The surface this binder covers is mostly helical, with nonpolar patches bordered by charged and polar side chains. It belongs to a sigma-70 family RNA polymerase sigma factor from the Bacteroidota/Chlorobiota group.

Target sequence: MALSDNQIIDEIRSGRKHYFTSLVDRYKDRAFTLAVRMLRNREEAEEAAQDAFIRAYNALNSFEEKSRFSTWFYRILYNVCLTRISRRKDFSLSIDFNDNIEYAEAEAMVDYTGNNNYEMSDTIDFIKKTMDALPAKYQTILTLFYIQELSHDEIAEVTQLPIGTIKTHLFRARHLLQQRLQKEFEMEKAS

Starting minibinder, 64 residues: MKFFSRSSKDSENRDLVILFIKILMTLIDDSDPEEAEELLLIVEKIKRKFPPYVEDFIEKIKRE

The two are predicted to dock like this:
Amino acid sequence: MALSDNQIIDEIRSGRKHYFTSLVDRYKDRAFTLAVRMLRNREEAEEAAQDAFIRAYNALNSFEEKSRFSTWFYRILYNVCLTRISRRKDFSLSIDFNDNIEYAEAEAMVDYTGNNNYEMSDTIDFIKKTMDALPAKYQTILTLFYIQELSHDEIAEVTQLPIGTIKTHLFRARHLLQQRLQKEFEMEKAS
Amino acid sequence: MKFFSRSSKDSENRDLVILFIKILMTLIDDSDPEEAEELLLIVEKIKRKFPPYVEDFIEKIKRE
Repeated sequence: MALSDNQIIDEIRSGRKHYFTSLVDRYKDRAFTLAVRMLRNREEAEEAAQDAFIRAYNALNSFEEKSRFSTWFYRILYNVCLTRISRRKDFSLSIDFNDNIEYAEAEAMVDYTGNNNYEMSDTIDFIKKTMDALPAKYQTILTLFYIQELSHDEIAEVTQLPIGTIKTHLFRARHLLQQRLQKEFEMEKAS
Repeated sequence: MKFFSRSSKDSENRDLVILFIKILMTLIDDSDPEEAEELLLIVEKIKRKFPPYVEDFIEKIKRE
């Protein structure tokens, strides 16, 4: 039977610090998923996730267990990612957004009139391009809700946004995705 | 230093598919029958592309 997060934390606090590896193993993949959705760069996402785990380890004695460890950890990770984004101040995110949309639509129209629906990389590329067409703030909220499985209240704690804003962002994010897919279906029918 | 390996790419792709499917299922639940049918066709396309693990996941979501 696997130890709970709080049981692992108790072991670490009693001096068995190597138990922190169990938290890393438990959360590393989901941490990478959030980081890569926010940063849109795998190398930076790995660095951000590693930084977040180091910060969590060093701050673990300050964790008061008023929230789940996961919520507390994702707040650290979210802030690490946000700091990296703010340091970029780069214009290229909006340019990449436009290029990704145009390229994905053109590729879908050209490659998929035939029987080539079985290509796994094509499906992943389609999903990635569709999700990346959403503003990063919406992708982030969707990821926290559906992958990290945080409640609205927990997402508000992580992001420091009002709960009403979280609800509105989820609604808008899902509807933007729906509108994008409807546009692609219309183009597929016309071809 | 090496918290992440080559398996992190596979996990990211798996999580991306899961994210997309969960969003689609929410939209299907909230949509009228015509919009839901279009969204279901996308889900079936994905299910067909990734039957071993995506199919099992979709079945679990539908039962919950």

The binder's opening loop lies near target F32 and Q50, its first helix runs past R37, M131 and Y146, and its second helix meets I127 and F185. All structures and binding effects here come from computation, not measurement. Each variant is built on the current lead, initially the starting design, and replaces it only by ranking better.

What happens with E to R at position 12, L to F at 16, I to A at 23 and L to R at 27?

Predicted binding is far weaker, and the complex cannot be modelled reliably. Among these first-helix residues, E12 originally pairs with target R37 and R42, while I23 rests against target M131 and L142. Charge repulsion and lost nonpolar contact are plausible causes.

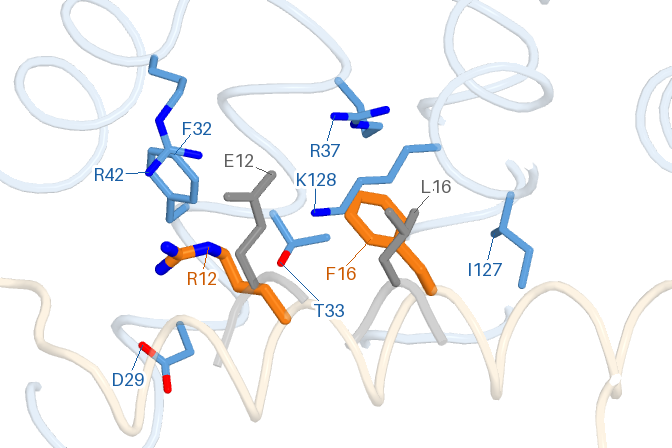
L to F at position 16 and E to R at 12 near target R37, R42 and I127, with old side chains gray, new ones orange and target residues blue. Each close-up shows one of several predicted models, with close polar atoms joined by dashes; the text counts only contacts that most of the models share.

How does the first helix take N to S at position 13, I to V at 18 and L to K at 19?

The variant ranks worse. K19 hydrogen-bonds to target Q139 and T143, but brings a positive charge near target R37 and into leucine's nonpolar site by target M131 and L142. That probably outweighs the new bonds.

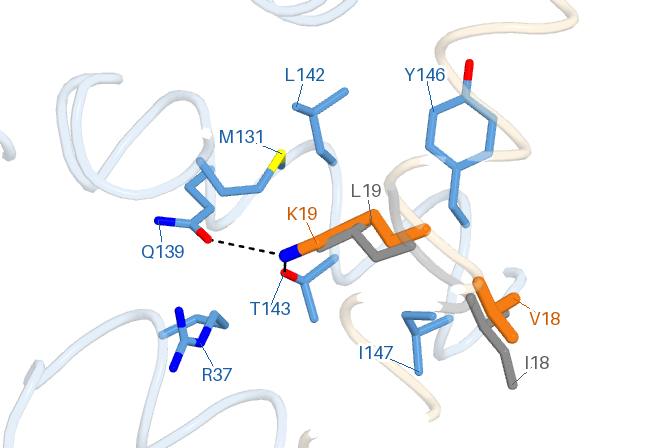
L to K at position 19 and I to V at 18, with target M131, L142 and I147.

What about D to E at position 15, E to N at 35 and E to F at 38?

Computed binding is about unchanged, so the starting design stays. Position 15 loses its hydrogen bond to target T33. On the second helix, N35 bonds to target Q178 and Q182, and F38 reaches target L181, so gains may offset losses.

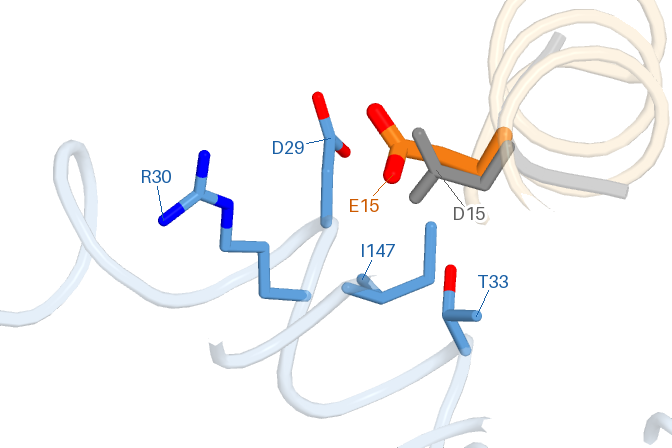
D to E at position 15, with target T33 and I147.

What comes of K to Y at position 9, S to K at 11, E to F at 35 and F to L at 50?

Predicted binding is stronger, and this becomes the current lead. Y9 removes a positive charge beside target R42 and hydrogen-bonds to target E46, while K11 forms a salt bridge with target D29. F35 spreads over target Q178, L181, Q182 and F185, a patch the glutamate only grazes. L50 keeps target T123 and I124 but leaves M120. Better charge matching and nonpolar coverage may both contribute.

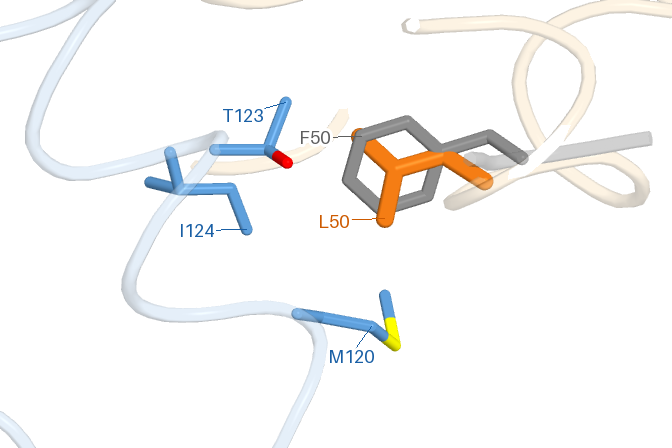
F to L at position 50, with target M120, T123 and I124.

How does the new lead respond to Y to R at position 9, L to F at 16, E to I at 38 and E to I at 64?

Computed binding goes down. R9 makes a salt bridge with target E46, but position 38 loses one with target K189. F16 keeps leucine's neighbours, and position 64 stays off the interface. The contacts reveal no clear cause.

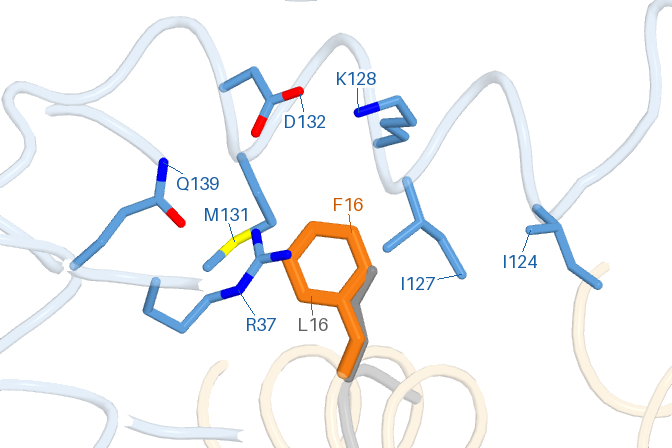
L to F at position 16, with target R37, I127, K128 and M131.

What follows from K to P at position 11, E to Y at 12, L to V at 16 and F to H at 20?

This variant ranks far worse. The salt bridges from positions 11 and 12 vanish, V16 no longer reaches target I127 or M131, and H20 sets a polar ring against those nonpolar residues. Proline may also distort the first helix.

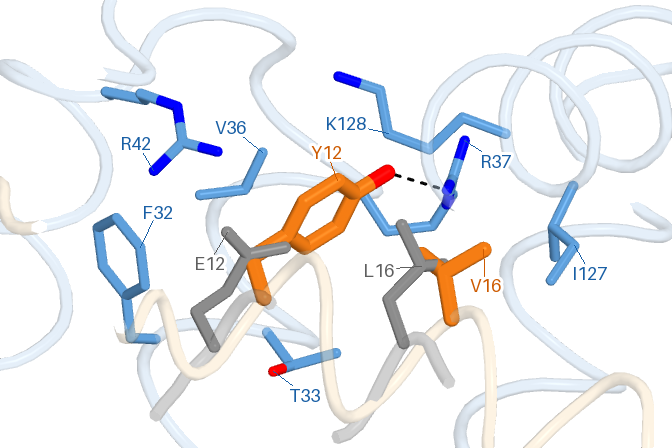
E to Y at position 12 and L to V at 16, with target R37, R42 and K128.

What is the effect of S to E at position 7, I to L at 42 and K to R at 49?

Together they are predicted to be helpful, and all are carried forward. On the second helix, L42 retains target F185 and adds F126, suggesting that leucine's shape suits these aromatic rings. E7 makes no lasting contact and R49 only brushes the target, though neither can be ruled out as a contributor.

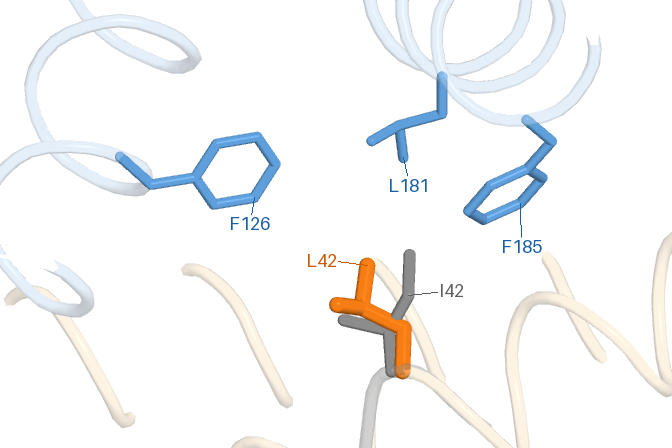
I to L at position 42, with target F126, L181 and F185.

How do E to L at position 12, L to K at 42 and R to E at 49 fare?

Predicted binding is weaker, despite a hydrogen bond from E49 to target T123. L12 still touches target F32 and V36 but cannot pair with the nearby arginines. K42 loses target F185 and puts a charge beside target F126, probably a poor match.

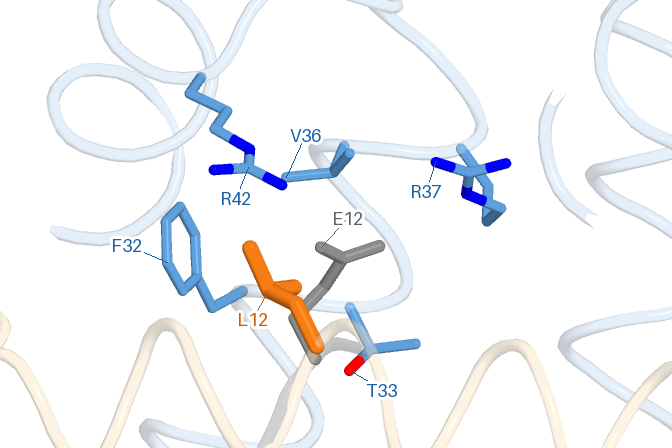
E to L at position 12, with target F32, V36, R37 and R42.

What about F to S at position 4, V to L at 17, L to V at 39 and L to Y at 42?

The combination ranks worse. In the opening loop, F4 lies against target K28, F32, E46 and A49, and the small serine keeps none of them, a likely cost. Y42 trades target F126 for L181, while positions 17 and 39 keep their partners.

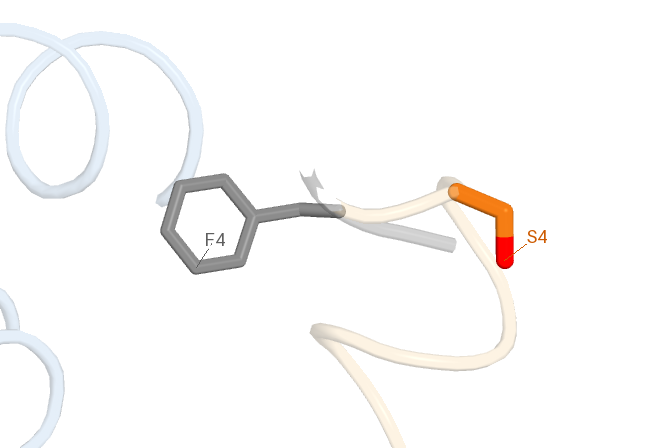
F to S at position 4, with the old binder overlaid on the new pose and no target residue close enough to draw.

What happens with S to T at position 8, V to F at 17 and I to A at 46?

Computed binding drops. T8 still meets target F32 and F17 adds target I124, but A46 only skims target I127, where isoleucine makes steady contact. Shortening this second-helix side chain may leave a gap.

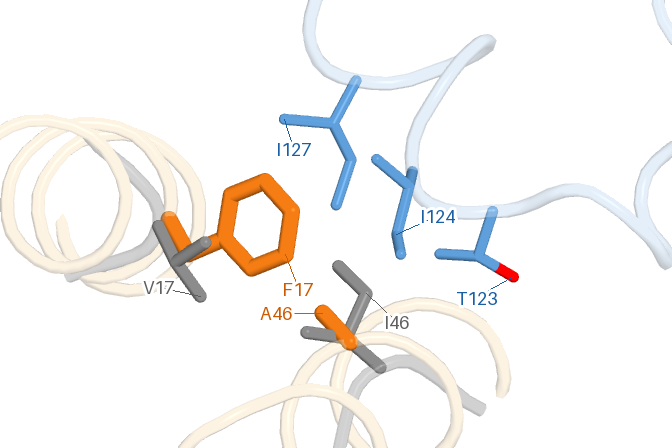
V to F at position 17 and I to A at 46, with target T123, I124 and I127.

Where do K to R at position 2, F to Q at 4, L to Q at 16 and R to K at 49 leave the design?

They are predicted to be harmful. Q4 gives up nearly all of the phenylalanine's contacts. Q16 hydrogen-bonds to target R37 but loses I127, K128 and M131. Both sites appear to prefer nonpolar side chains, whereas positions 2 and 49 have little contact either way.

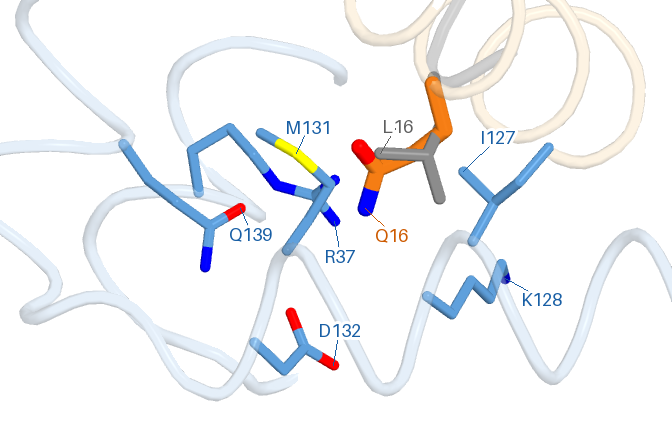
L to Q at position 16, with target R37, I127, K128 and M131.

What results from L to G at position 24, L to D at 39 and L to F at 42?

Predicted binding is much weaker. D39 exchanges contact with target F185 for a hydrogen bond to Q178, and F42 shifts from target F126 and F185 to L181. L24 scarcely reaches the target, so any harm from glycine may come through loosening the binder's fold.

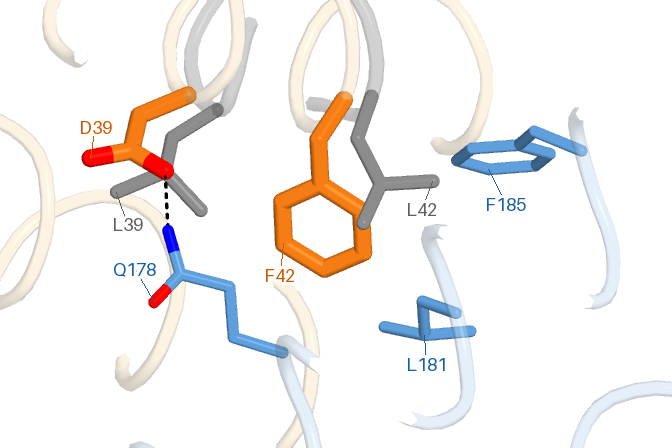
L to F at position 42 and L to D at 39 near target Q178, L181 and F185, with the old binder overlaid on the new pose.

How does the first helix take D to N at position 15, F to V at 20 and L to F at 27?

Computed binding falls sharply. N15 preserves the hydrogen bond to target T33, but the smaller V20 loses target F126 and T130. Although F27 adds target L177 and L181, binder T26 loses its bond to target Y146. The helix may sit less snugly with its bulk redistributed.

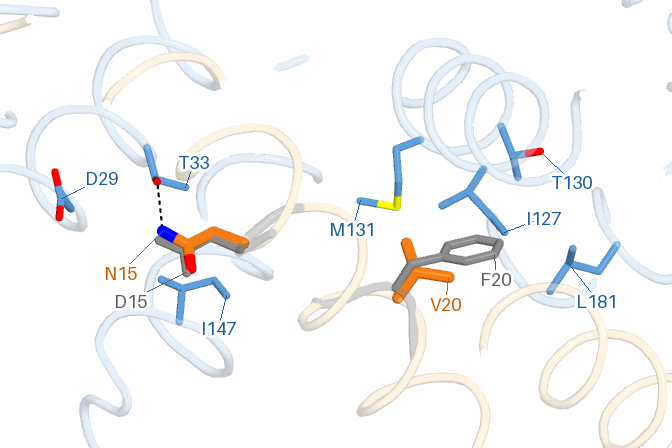
F to V at position 20 and D to N at 15, with target T33, I127, T130 and M131.

What comes of F to L at position 3, R to K at 6 and E to K at 38?

They are predicted to be harmless, ranking about level with the current lead, which stays. L3 moves from target Q50 and F53 to V24, and position 6 remains free. K38 replaces a salt bridge to target K189 with a like charge, suggesting that this pairing matters little.

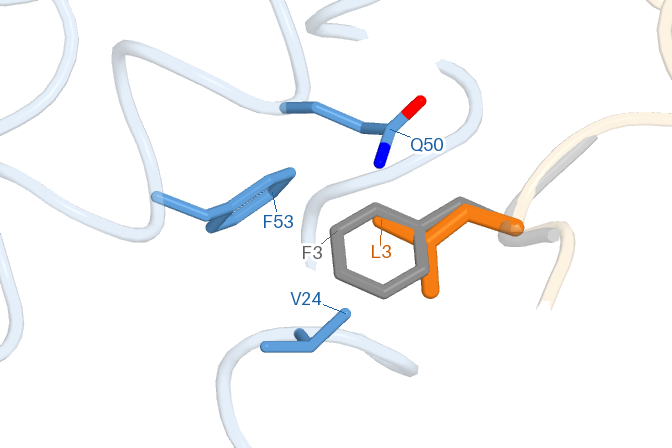
F to L at position 3, with target V24, Q50 and F53.

What is the effect of F to M at position 3, E to D at 12, V to I at 17 and L to D at 42?

The variant ranks far worse. M3 broadens the loop's contacts, D12 keeps the salt bridges to target R37 and R42, and I17 shifts from target I127 to I124. Suspicion falls on D42, which loses target F126 and sets a charge against F185, but its effect is not isolated.

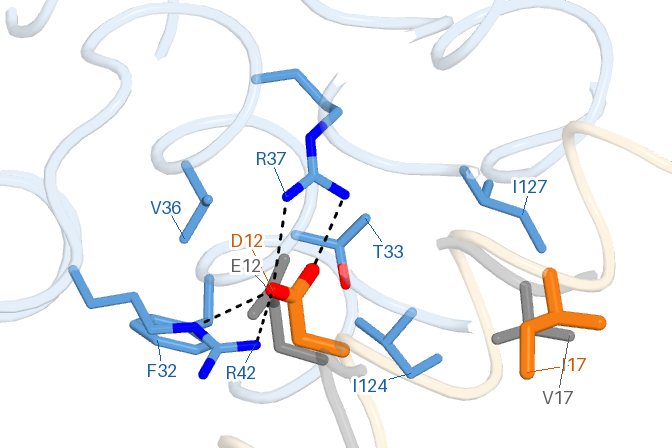
E to D at position 12 and V to I at 17, with target R37, R42, I124 and I127.

How do D to Q at position 15, E to D at 34, F to Y at 35 and L to F at 50 fare?

Predicted binding is weaker. Q15 still bonds to target T33, but D34 loses target K189 and F50 loses target M120. Y35 retains only target Q182, perhaps because its hydroxyl suits the nonpolar patch poorly.

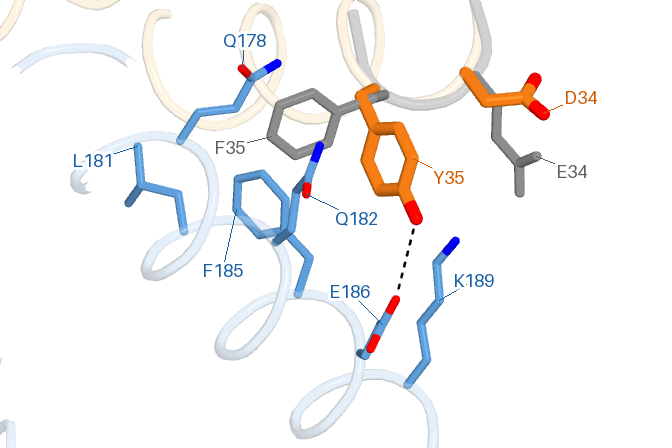
F to Y at position 35 and E to D at 34, with target L181, Q182, F185 and K189.

Which design ranks best overall?

It carries S to E at position 7, K to Y at 9, S to K at 11, E to F at 35, I to L at 42, K to R at 49 and F to L at 50, and its interface is modelled with confidence.

Its sequence: MKFFSRESYDKENRDLVILFIKILMTLIDDSDPEFAEELLLLVEKIKRRLPPYVEDFIEKIKRE

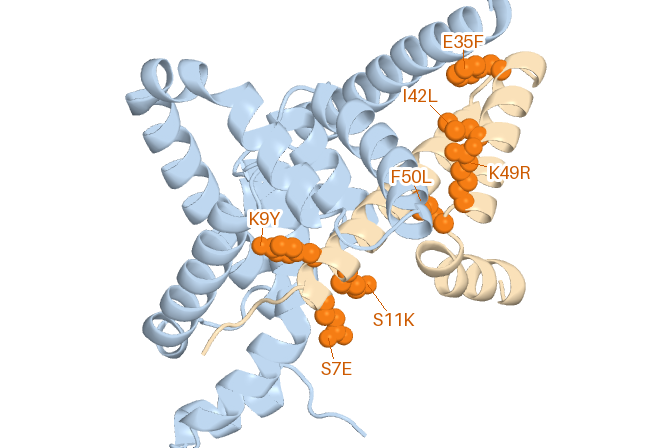
The whole complex, with the target pale blue, the binder pale orange and the mutated side chains as orange spheres.

What does this target want from a binder?

The predictions favor a nonpolar first-helix face, L16, L19, F20 and I23, against target I127, M131, L142 and Y146. They also favor aromatic F4 and Y9 beside target F32, and an acid at position 12 facing target R37 and R42. On the second helix, they favor F35, L39 and L42 around target F185, with I46 against target I127.

Variants that shrink these nonpolar side chains, make them polar or charged, or remove the acid at position 12 rank worse. So do those with aromatic rings at 16 or 42, while positions 3 and 38 look more tolerant. Because the mutations come in groups, each single-position preference remains an inference.